Client: A tryptophan on a beta strand marks this site on a putative SPP1-family phage head-tail adaptor from Bacillota. My binder is a nanobody, numbered sequentially rather than by an antibody scheme.

Target: MDIAGLNVRITIQKNETQVDKYGNHTSTWTDYFTCWATCSNQTGTEDEEAEQTVEDDRMDFTVRYSSETAAVVSTKYRILLNDRIYNIDHVDDMGFKRHSLKFHAALVRR

Starting nanobody: EVQLVESGGGLVQAGGSLRLSCAASGFTFSIYSMTWYRQAPGKEREWVAAIYSNGATFYADSVKGRFTISRDNSKNTVYLQMNSLKPEDTAVYYCNVGVEIEEGEYRDYWGQGTQVTVSS

Folding the sequences together gives this model.
């Protein structure tokens, strides 16, 4: 089912690395912020339809600008939608101090 | 004003069924996706099901095959049919909608919740 153009409920997860009292490093994904988003397919990307890889599952998520969403950086956060995980490649600030942010994301294949 | 009112909760024995309703007002219901969440005492709220404006449905693994989300746009209502209920389904159930006020800018709305208690 194509979800482009729909509003969806996403959970942004944060990767947290912790050092326990024994000095062990652990890395986990924890729920950071849940919000509504508009899904859109990336258009204007040349030759994307010829690829059979992660690039064919690219999705943009547009969300409300807030203190929570403005803190998202691509190296520490990912998007959970239903049972799918998307890695964030790039955060587009939509022209600064705006109403929204756009996450350029790619589906994580299993 | 956007309002969501859940109903249909109650006490039921394991294996039983309940149908929850979420009556919505104050927005153009037919163009928005809706979700159900639940929260058990002492636990974090968890997603249960979603129905998109195009009619597509999605479910958490813990409820697949037992719960069915549906909508009736003529009544501005979302339903959750819950079959084969288990004690672990005991929770307050909430419906949720995000209403877009500008492109990408959503305002969250939640109902007051309806209690579902499943006894063994």
């Amino acid at each position: 089912m194509d979800i482009a153009g729909l509003n969806v409920r996403i959970t942004i997860q944060k990767n947290e690395t912790q050092v326990d009292k024994y000095g062990n490093h652990t890395s986990t994904w924890t729920d950071y912020f849940t919000c509504w988003a508009t899904c859109s397919n990336q258009t204007g990307t040349e030759d994307e339809e010829a690829e059979q890889t992660v690039e064919d599952d690219r999705m943009d998520f547009t969300v409300r600008y807030s203190s929570e969403t403005a803190a998202v950086v691509s190296t520490k956060y990912r998007i959970l939608l239903n049972d799918r995980i998307y890695n964030i490649d790039h955060v587009d600030d939509m022209g600064f101090k705006r109403h929204s942010l756009k996450f350029h994301a790619a589906l994580v294949r299993r | 004003e956007v309002q969501l009112v859940e109903s249909g909760g109650g006490l039921v024995q394991a294996g039983g069924s309940l149908r929850l309703s979420c009556a919505a007002s104050g927005f153009t219901f037919s163009i928005y996706s809706m979700t159900w969440y639940r929260q058990a005492p002492g636990k974090e709220r968890e997603w249960v099901a979603a129905i998109y404006s195009n009619g597509a449905t999605f479910y958490a693994d813990s409820v697949k095959g037992r719960f069915t989300i549906s909508r009736d746009n003529s009544k501005n209502t979302v339903y959750l049919q819950m079959n084969s209920l288990k004690p672990e389904d005991t929770a307050v159930y909430y419906c949720n909608v995000g209403v877009e006020i500008e492109e990408g800018e959503y305002r969250d709305y939640w109902g007051q919740g309806t209690q579902v208690t499943v006894s063994s």

Consultant: That is the target's Trp36, touched by the nanobody's Ser33, Thr35, Asn96 and Tyr106. All structures and binding effects here are computed, not measured. Each candidate is built on and compared with the reference, the best design so far.

Client: What does S33H/F58T/G98V do?

Consultant: It is predicted to weaken binding sharply, with no reliable pose. In the reference, CDR1's Ser33 hydrogen-bonds to the target's Asn7, CDR2's Phe58 rests against its Asn82, and CDR3's Gly98 grazes Trp36. Larger residues at 33 and 98 may crowd the site.

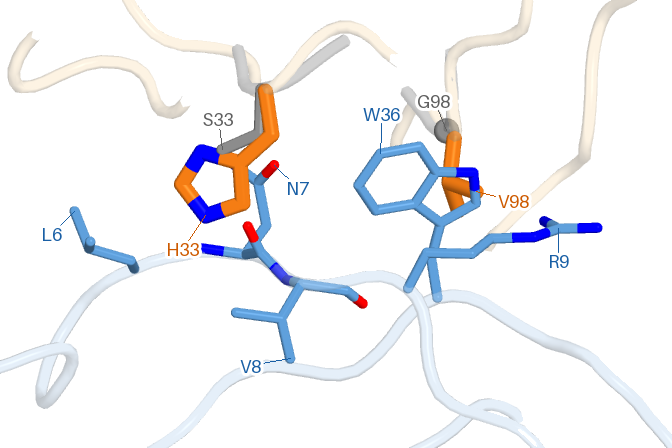
S33H and G98V overlaid near the target's Asn7 and Trp36, with old side chains gray, new ones orange and target residues blue. Throughout, dashed lines are the polar contacts of just the one model drawn; the text follows the consensus of the predictions, so the two can differ.

Client: And G98D/E102A/E105Q, all in CDR3?

Consultant: This is predicted to weaken binding greatly, and the placement becomes uncertain. Alanine cannot make Glu102's hydrogen bond to the target's His99, while aspartate brings charge near Trp36. Glu105, beside the target's Arg64, is also neutralized, so the cause is unclear.

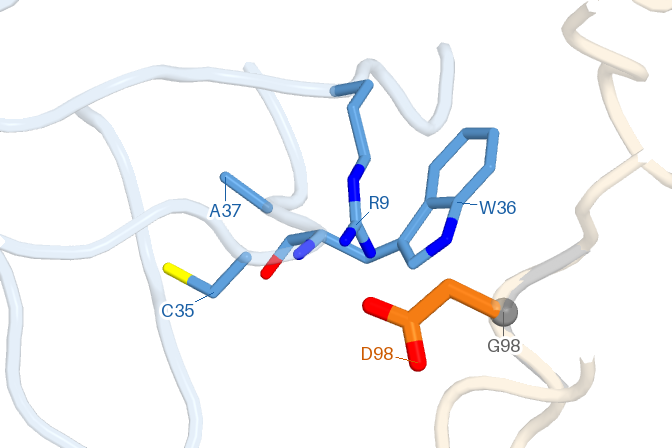
G98D overlaid near the target's Arg9 and Trp36.

Client: How about E105N/Y106L?

Consultant: The pair is predicted to strengthen binding and becomes the reference. Asn105 hydrogen-bonds to the target's Arg64, which glutamate only lay against. Leu106 still covers the target's Asn7, Trp36 and Ala37 but lacks tyrosine's hydrogen bonds to Thr38 and Arg64, and the binder's Ser33 loses most of its hold on Asn7. The new bond may outweigh those losses, though neither mutation is tested alone.

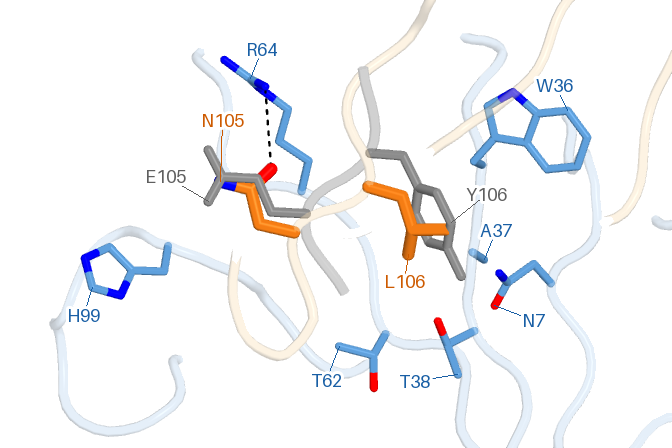
Y106L and E105N with the target's Trp36, Thr38 and Arg64.

Client: What about F58L/L106Y/D108E?

Consultant: These are predicted to strengthen binding, so all three carry forward into the reference. Leu58 touches the target's Met1 as well as Asn82. Tyr106 regains its bonds to Thr38 and, through its backbone, Arg64, while Ser33 recovers its Asn7 contacts. CDR3's Glu108 keeps the salt bridge to the target's Arg9 and leans on Trp36 instead of hydrogen-bonding to it. The binder's Tyr52 loses a bond to Asn82, and credit cannot be divided.

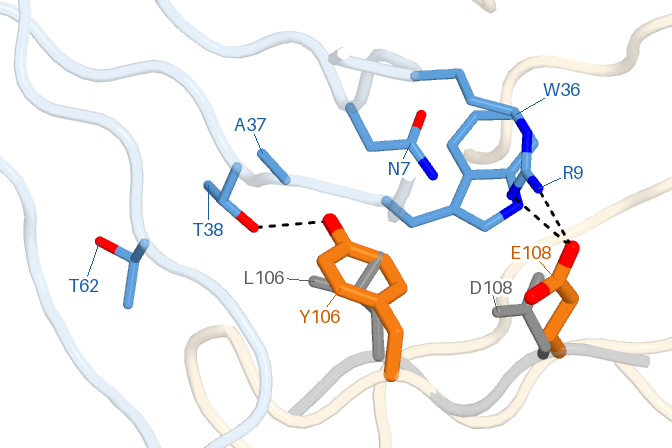
L106Y and D108E with the target's Arg9, Trp36 and Thr38.

Client: L58F/N105R?

Consultant: That is predicted to weaken binding severely, leaving no dependable pose. Phe58 is the starting residue, so suspicion falls on Arg105, which puts positive charge where asparagine bonds to the target's positive Arg64.

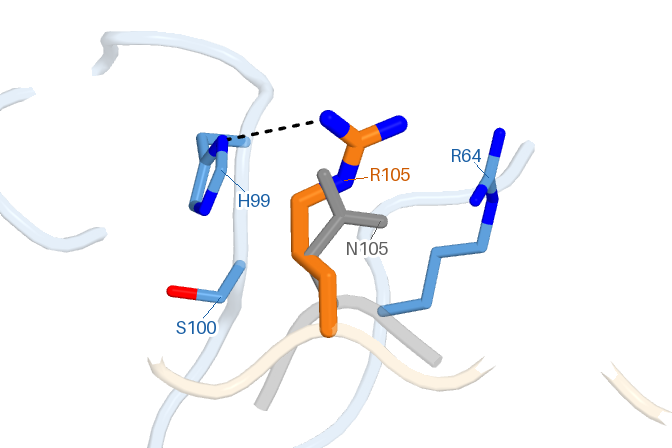
N105R near the target's Arg64 and His99.

Client: What happens with V97M/E108Y?

Consultant: The combination is predicted to weaken binding substantially, and the nanobody docks differently. Tyr108 meets the target's Gly5, Asn7 and Thr38 instead of pairing with Arg9. In CDR3, Val97 only brushes Trp36, and Met97 makes no consistent contact. The lost salt bridge may have helped fix the orientation.

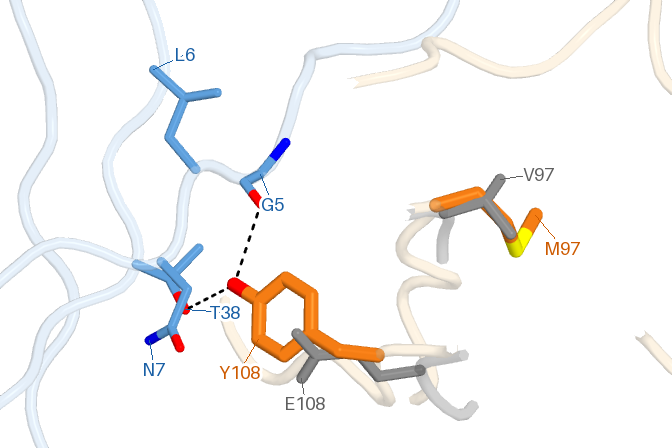
E108Y and V97M near the target's Gly5, Asn7 and Thr38, with the old binder laid onto the new pose.

Client: And N105T/Y106R?

Consultant: They are predicted to weaken binding heavily, and no convincing pose emerges. Threonine may not reach the target's Arg64 as asparagine does. Both tyrosine and leucine at 106 cover Trp36 and Ala37, a patch that probably suits charged arginine poorly.

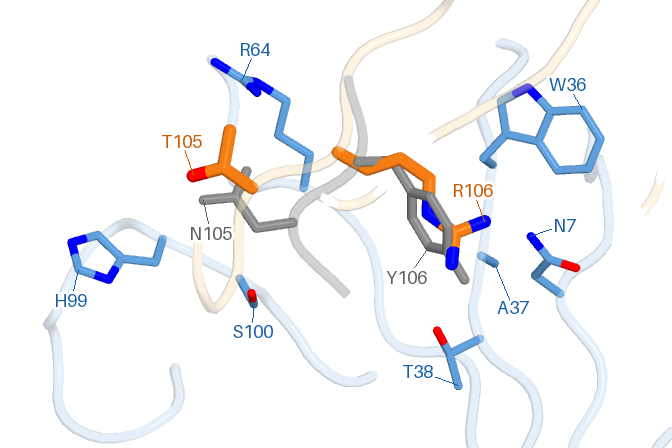
Y106R and N105T overlaid near the target's Trp36, Thr38 and Arg64.

Client: What of I31Q/G104I?

Consultant: This one is predicted to weaken binding greatly, without a trustworthy placement. CDR1's Ile31 scarcely reaches the target's Asn7, but CDR3's Gly104 bonds backbone to backbone with Arg64. A branched side chain could obstruct that close approach.

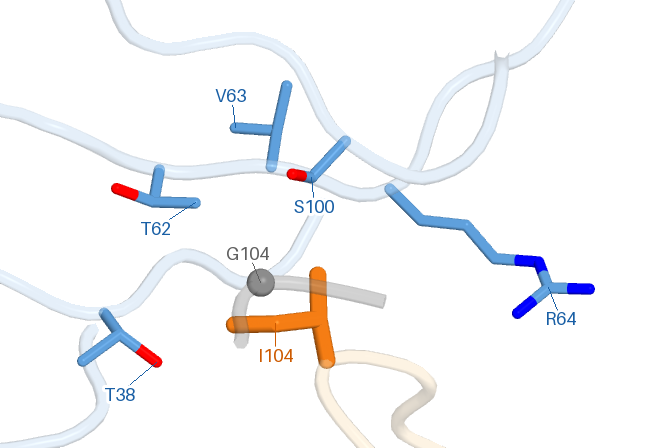
G104I near the target's Thr38, Thr62 and Arg64.

Client: L58F/G104R/N105S?

Consultant: Together they are predicted to weaken binding sharply. Ser105 still bonds to the target's Arg64, but Arg104 loses glycine's backbone bond and lies against Thr38 and Thr62. The binder's Glu100 and Glu102 lose their bonds to Thr38 and His99, suggesting a disturbed CDR3. Phe58 also gives up the target's Met1.

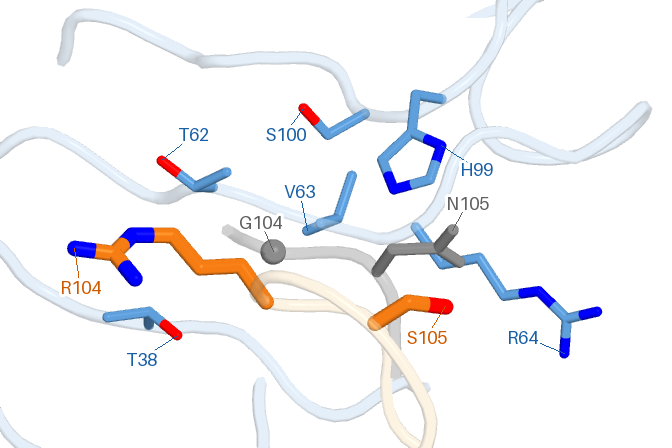
G104R and N105S with the target's Thr38, Thr62 and Arg64.

Client: How does G98L/E103D/N105T fare?

Consultant: It is predicted to weaken binding by a wide margin, with the pose unresolved. CDR3's Glu103 forms a salt bridge with the target's Lys102, which shorter aspartate may struggle to reach. Leucine also adds bulk near Trp36, and threonine replaces an Arg64 partner.

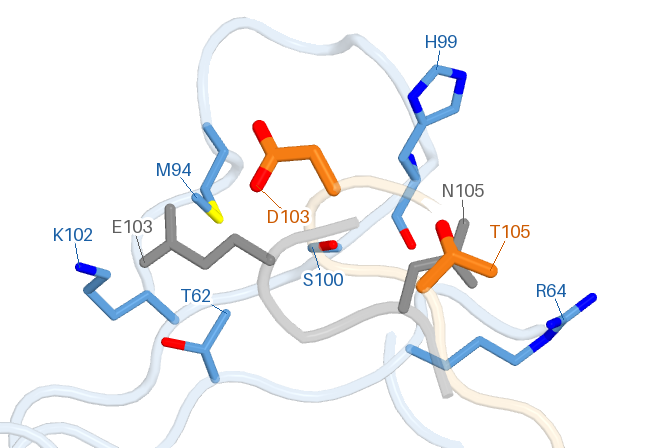
E103D and N105T overlaid near the target's Arg64 and Lys102.

Client: And S33D/G104R/R107K?

Consultant: The trio is predicted to weaken binding severely, and no pose is credible. Aspartate may upset Ser33's hydrogen bonds with the target's Asn7, and Gly104 again gains a large side chain. Lysine preserves the positive charge that CDR3's Arg107 holds near Arg64, so it probably relieves no repulsion.

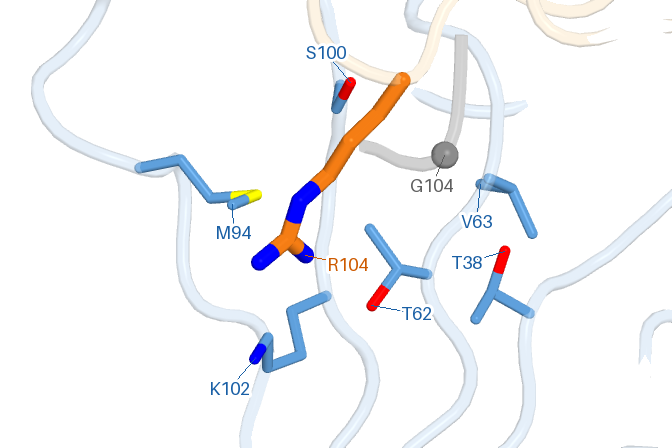
G104R overlaid near the target's Thr38, Thr62 and Lys102.

Client: What about E100D/E102R?

Consultant: That pairing is predicted to weaken binding greatly and yields no firm placement. These CDR3 glutamates hydrogen-bond to the target's Thr38 and His99, respectively. Shortening one and reversing the other's charge plausibly disrupts both bonds.

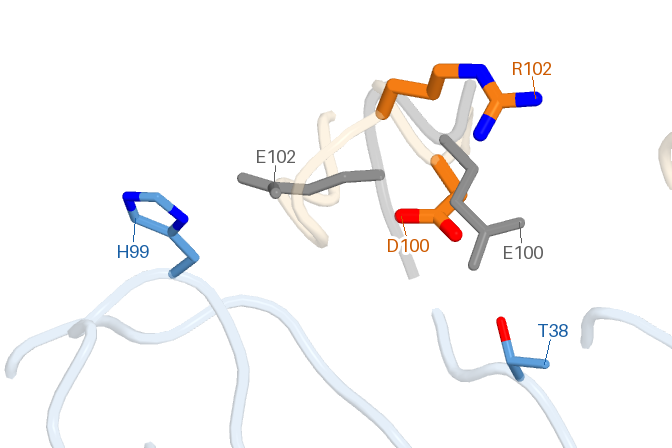
E100D and E102R overlaid near the target's Thr38 and His99.

Client: L58T/G98W/E108V?

Consultant: These are predicted to weaken binding heavily, leaving the docking uncertain. Threonine offers the target's Met1 less nonpolar surface than leucine, tryptophan may not fit where glycine sits, and valine cannot pair with Arg9. Any could be responsible.

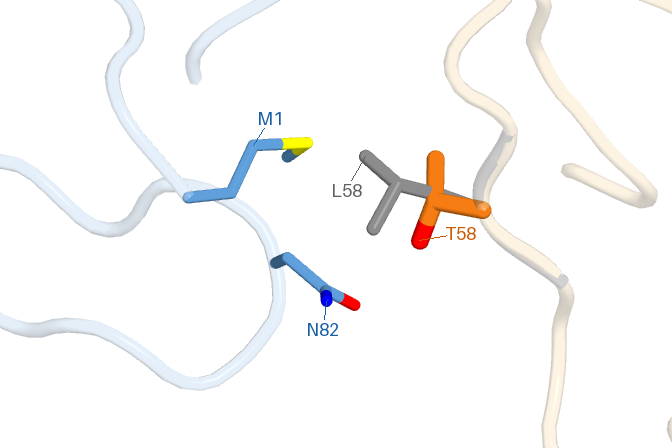
L58T overlaid near the target's Met1 and Asn82.

Client: And L58F/N105E?

Consultant: The double reversion is predicted to weaken binding substantially. Phe58 keeps the target's Asn82 but loses Met1, and Glu105 touches Arg64 without a hydrogen bond, despite their opposite charges. The binder's Glu100 loses its Thr38 bond too. Only D108E separates this candidate from the start, so Leu58 and Asn105 appear valuable as a pair.

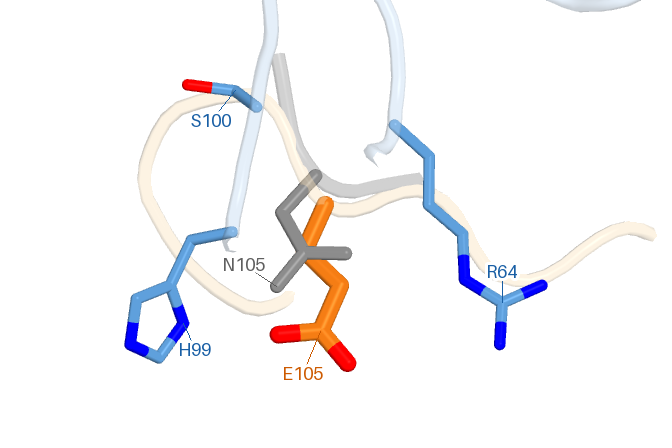
N105E with the target's Arg64 and His99.

Client: What does M34W/E103L/E108V give?

Consultant: It is predicted to weaken binding drastically, with no assured pose. Nonpolar replacements remove the partners of the target's Lys102 and Arg9. CDR1's Met34 hardly contacts Trp36 and typically points inward, so tryptophan might also strain the nanobody's core.

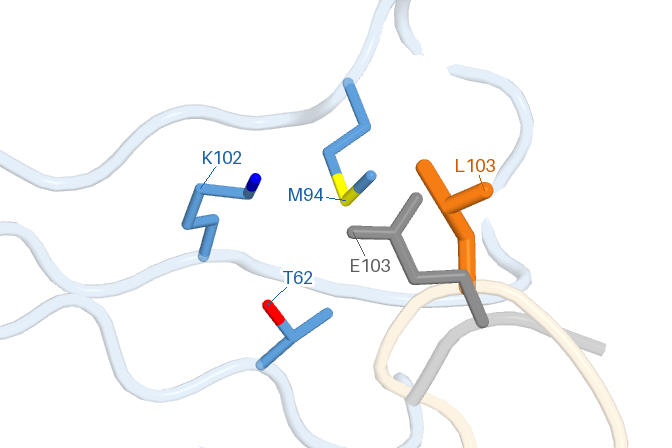
E103L overlaid near the target's Thr62 and Lys102.

Client: How about Y32L/E102D/E103R?

Consultant: This is predicted to weaken binding greatly. Arg103 keeps the backbone bond to the target's Ser100, but the salt bridge with Lys102 gives way to neighboring like charges, the likeliest cause. Asp102 still bonds to the target's His99, though with less packing, and CDR1's position 32 only skims Asn7 either way.

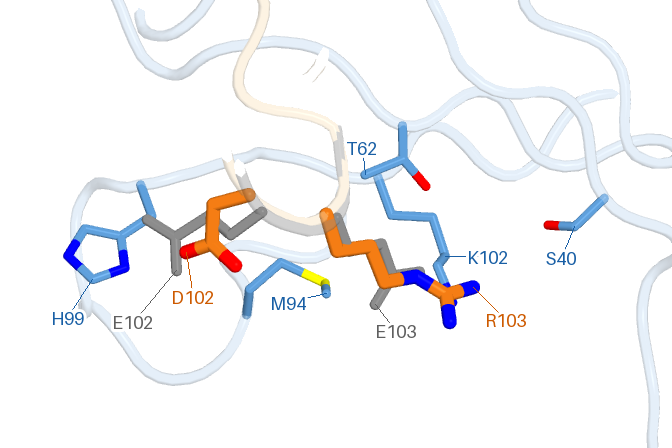
E103R and E102D with the target's His99 and Lys102.

Client: And Y52L/N54T/L58Q, in CDR2?

Consultant: They are predicted to weaken binding sharply, and no reliable pose remains. Tyr52 covers the target's Met1, Leu6 and Val8, Asn54 touches Leu6, and Leu58 meets Met1 and Asn82. A smaller residue at 52 and a polar one at 58 probably cover this largely hydrophobic patch less well.

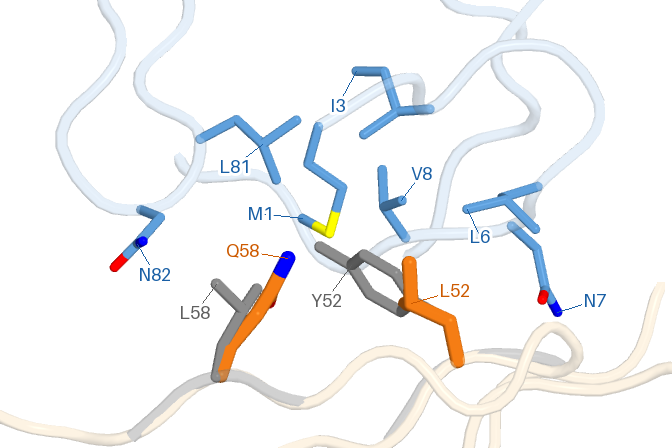
Y52L and L58Q overlaid near the target's Met1, Leu6, Val8 and Asn82.

Client: Which design is best overall?

Consultant: The one carrying F58L/E105N/D108E. It is predicted to bind far more strongly than the start, with moderate confidence in its interface.

Its sequence: EVQLVESGGGLVQAGGSLRLSCAASGFTFSIYSMTWYRQAPGKEREWVAAIYSNGATLYADSVKGRFTISRDNSKNTVYLQMNSLKPEDTAVYYCNVGVEIEEGNYREYWGQGTQVTVSS

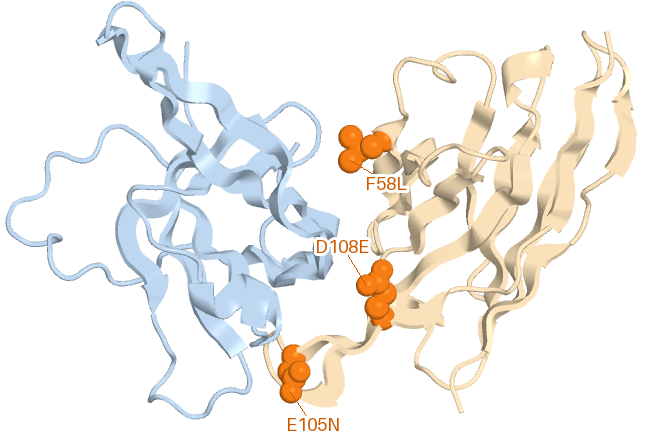
The final complex, with the target pale blue, the binder pale orange and side chains differing from the start as orange spheres.

Client: What does this target want from a binder?

Consultant: The predictions favor small polar Ser33 at the target's Asn7, aromatic Tyr106 across Trp36 and Thr38, and hydrophobic cover from Tyr52 and Leu58 around Met1, Leu6 and Val8. They favor Gly104 and neutral, hydrogen-bonding Asn105 at Arg64. Glutamates suit binder positions 103 and 108, pairing with the target's Lys102 and Arg9, and positions 100 and 102, bonding to Thr38 and His99.

They disfavor bulk at binder positions 98 and 104, positive charge from 102 through 106, and loss of either salt bridge. Because every candidate combines mutations, each single-position preference remains an inference.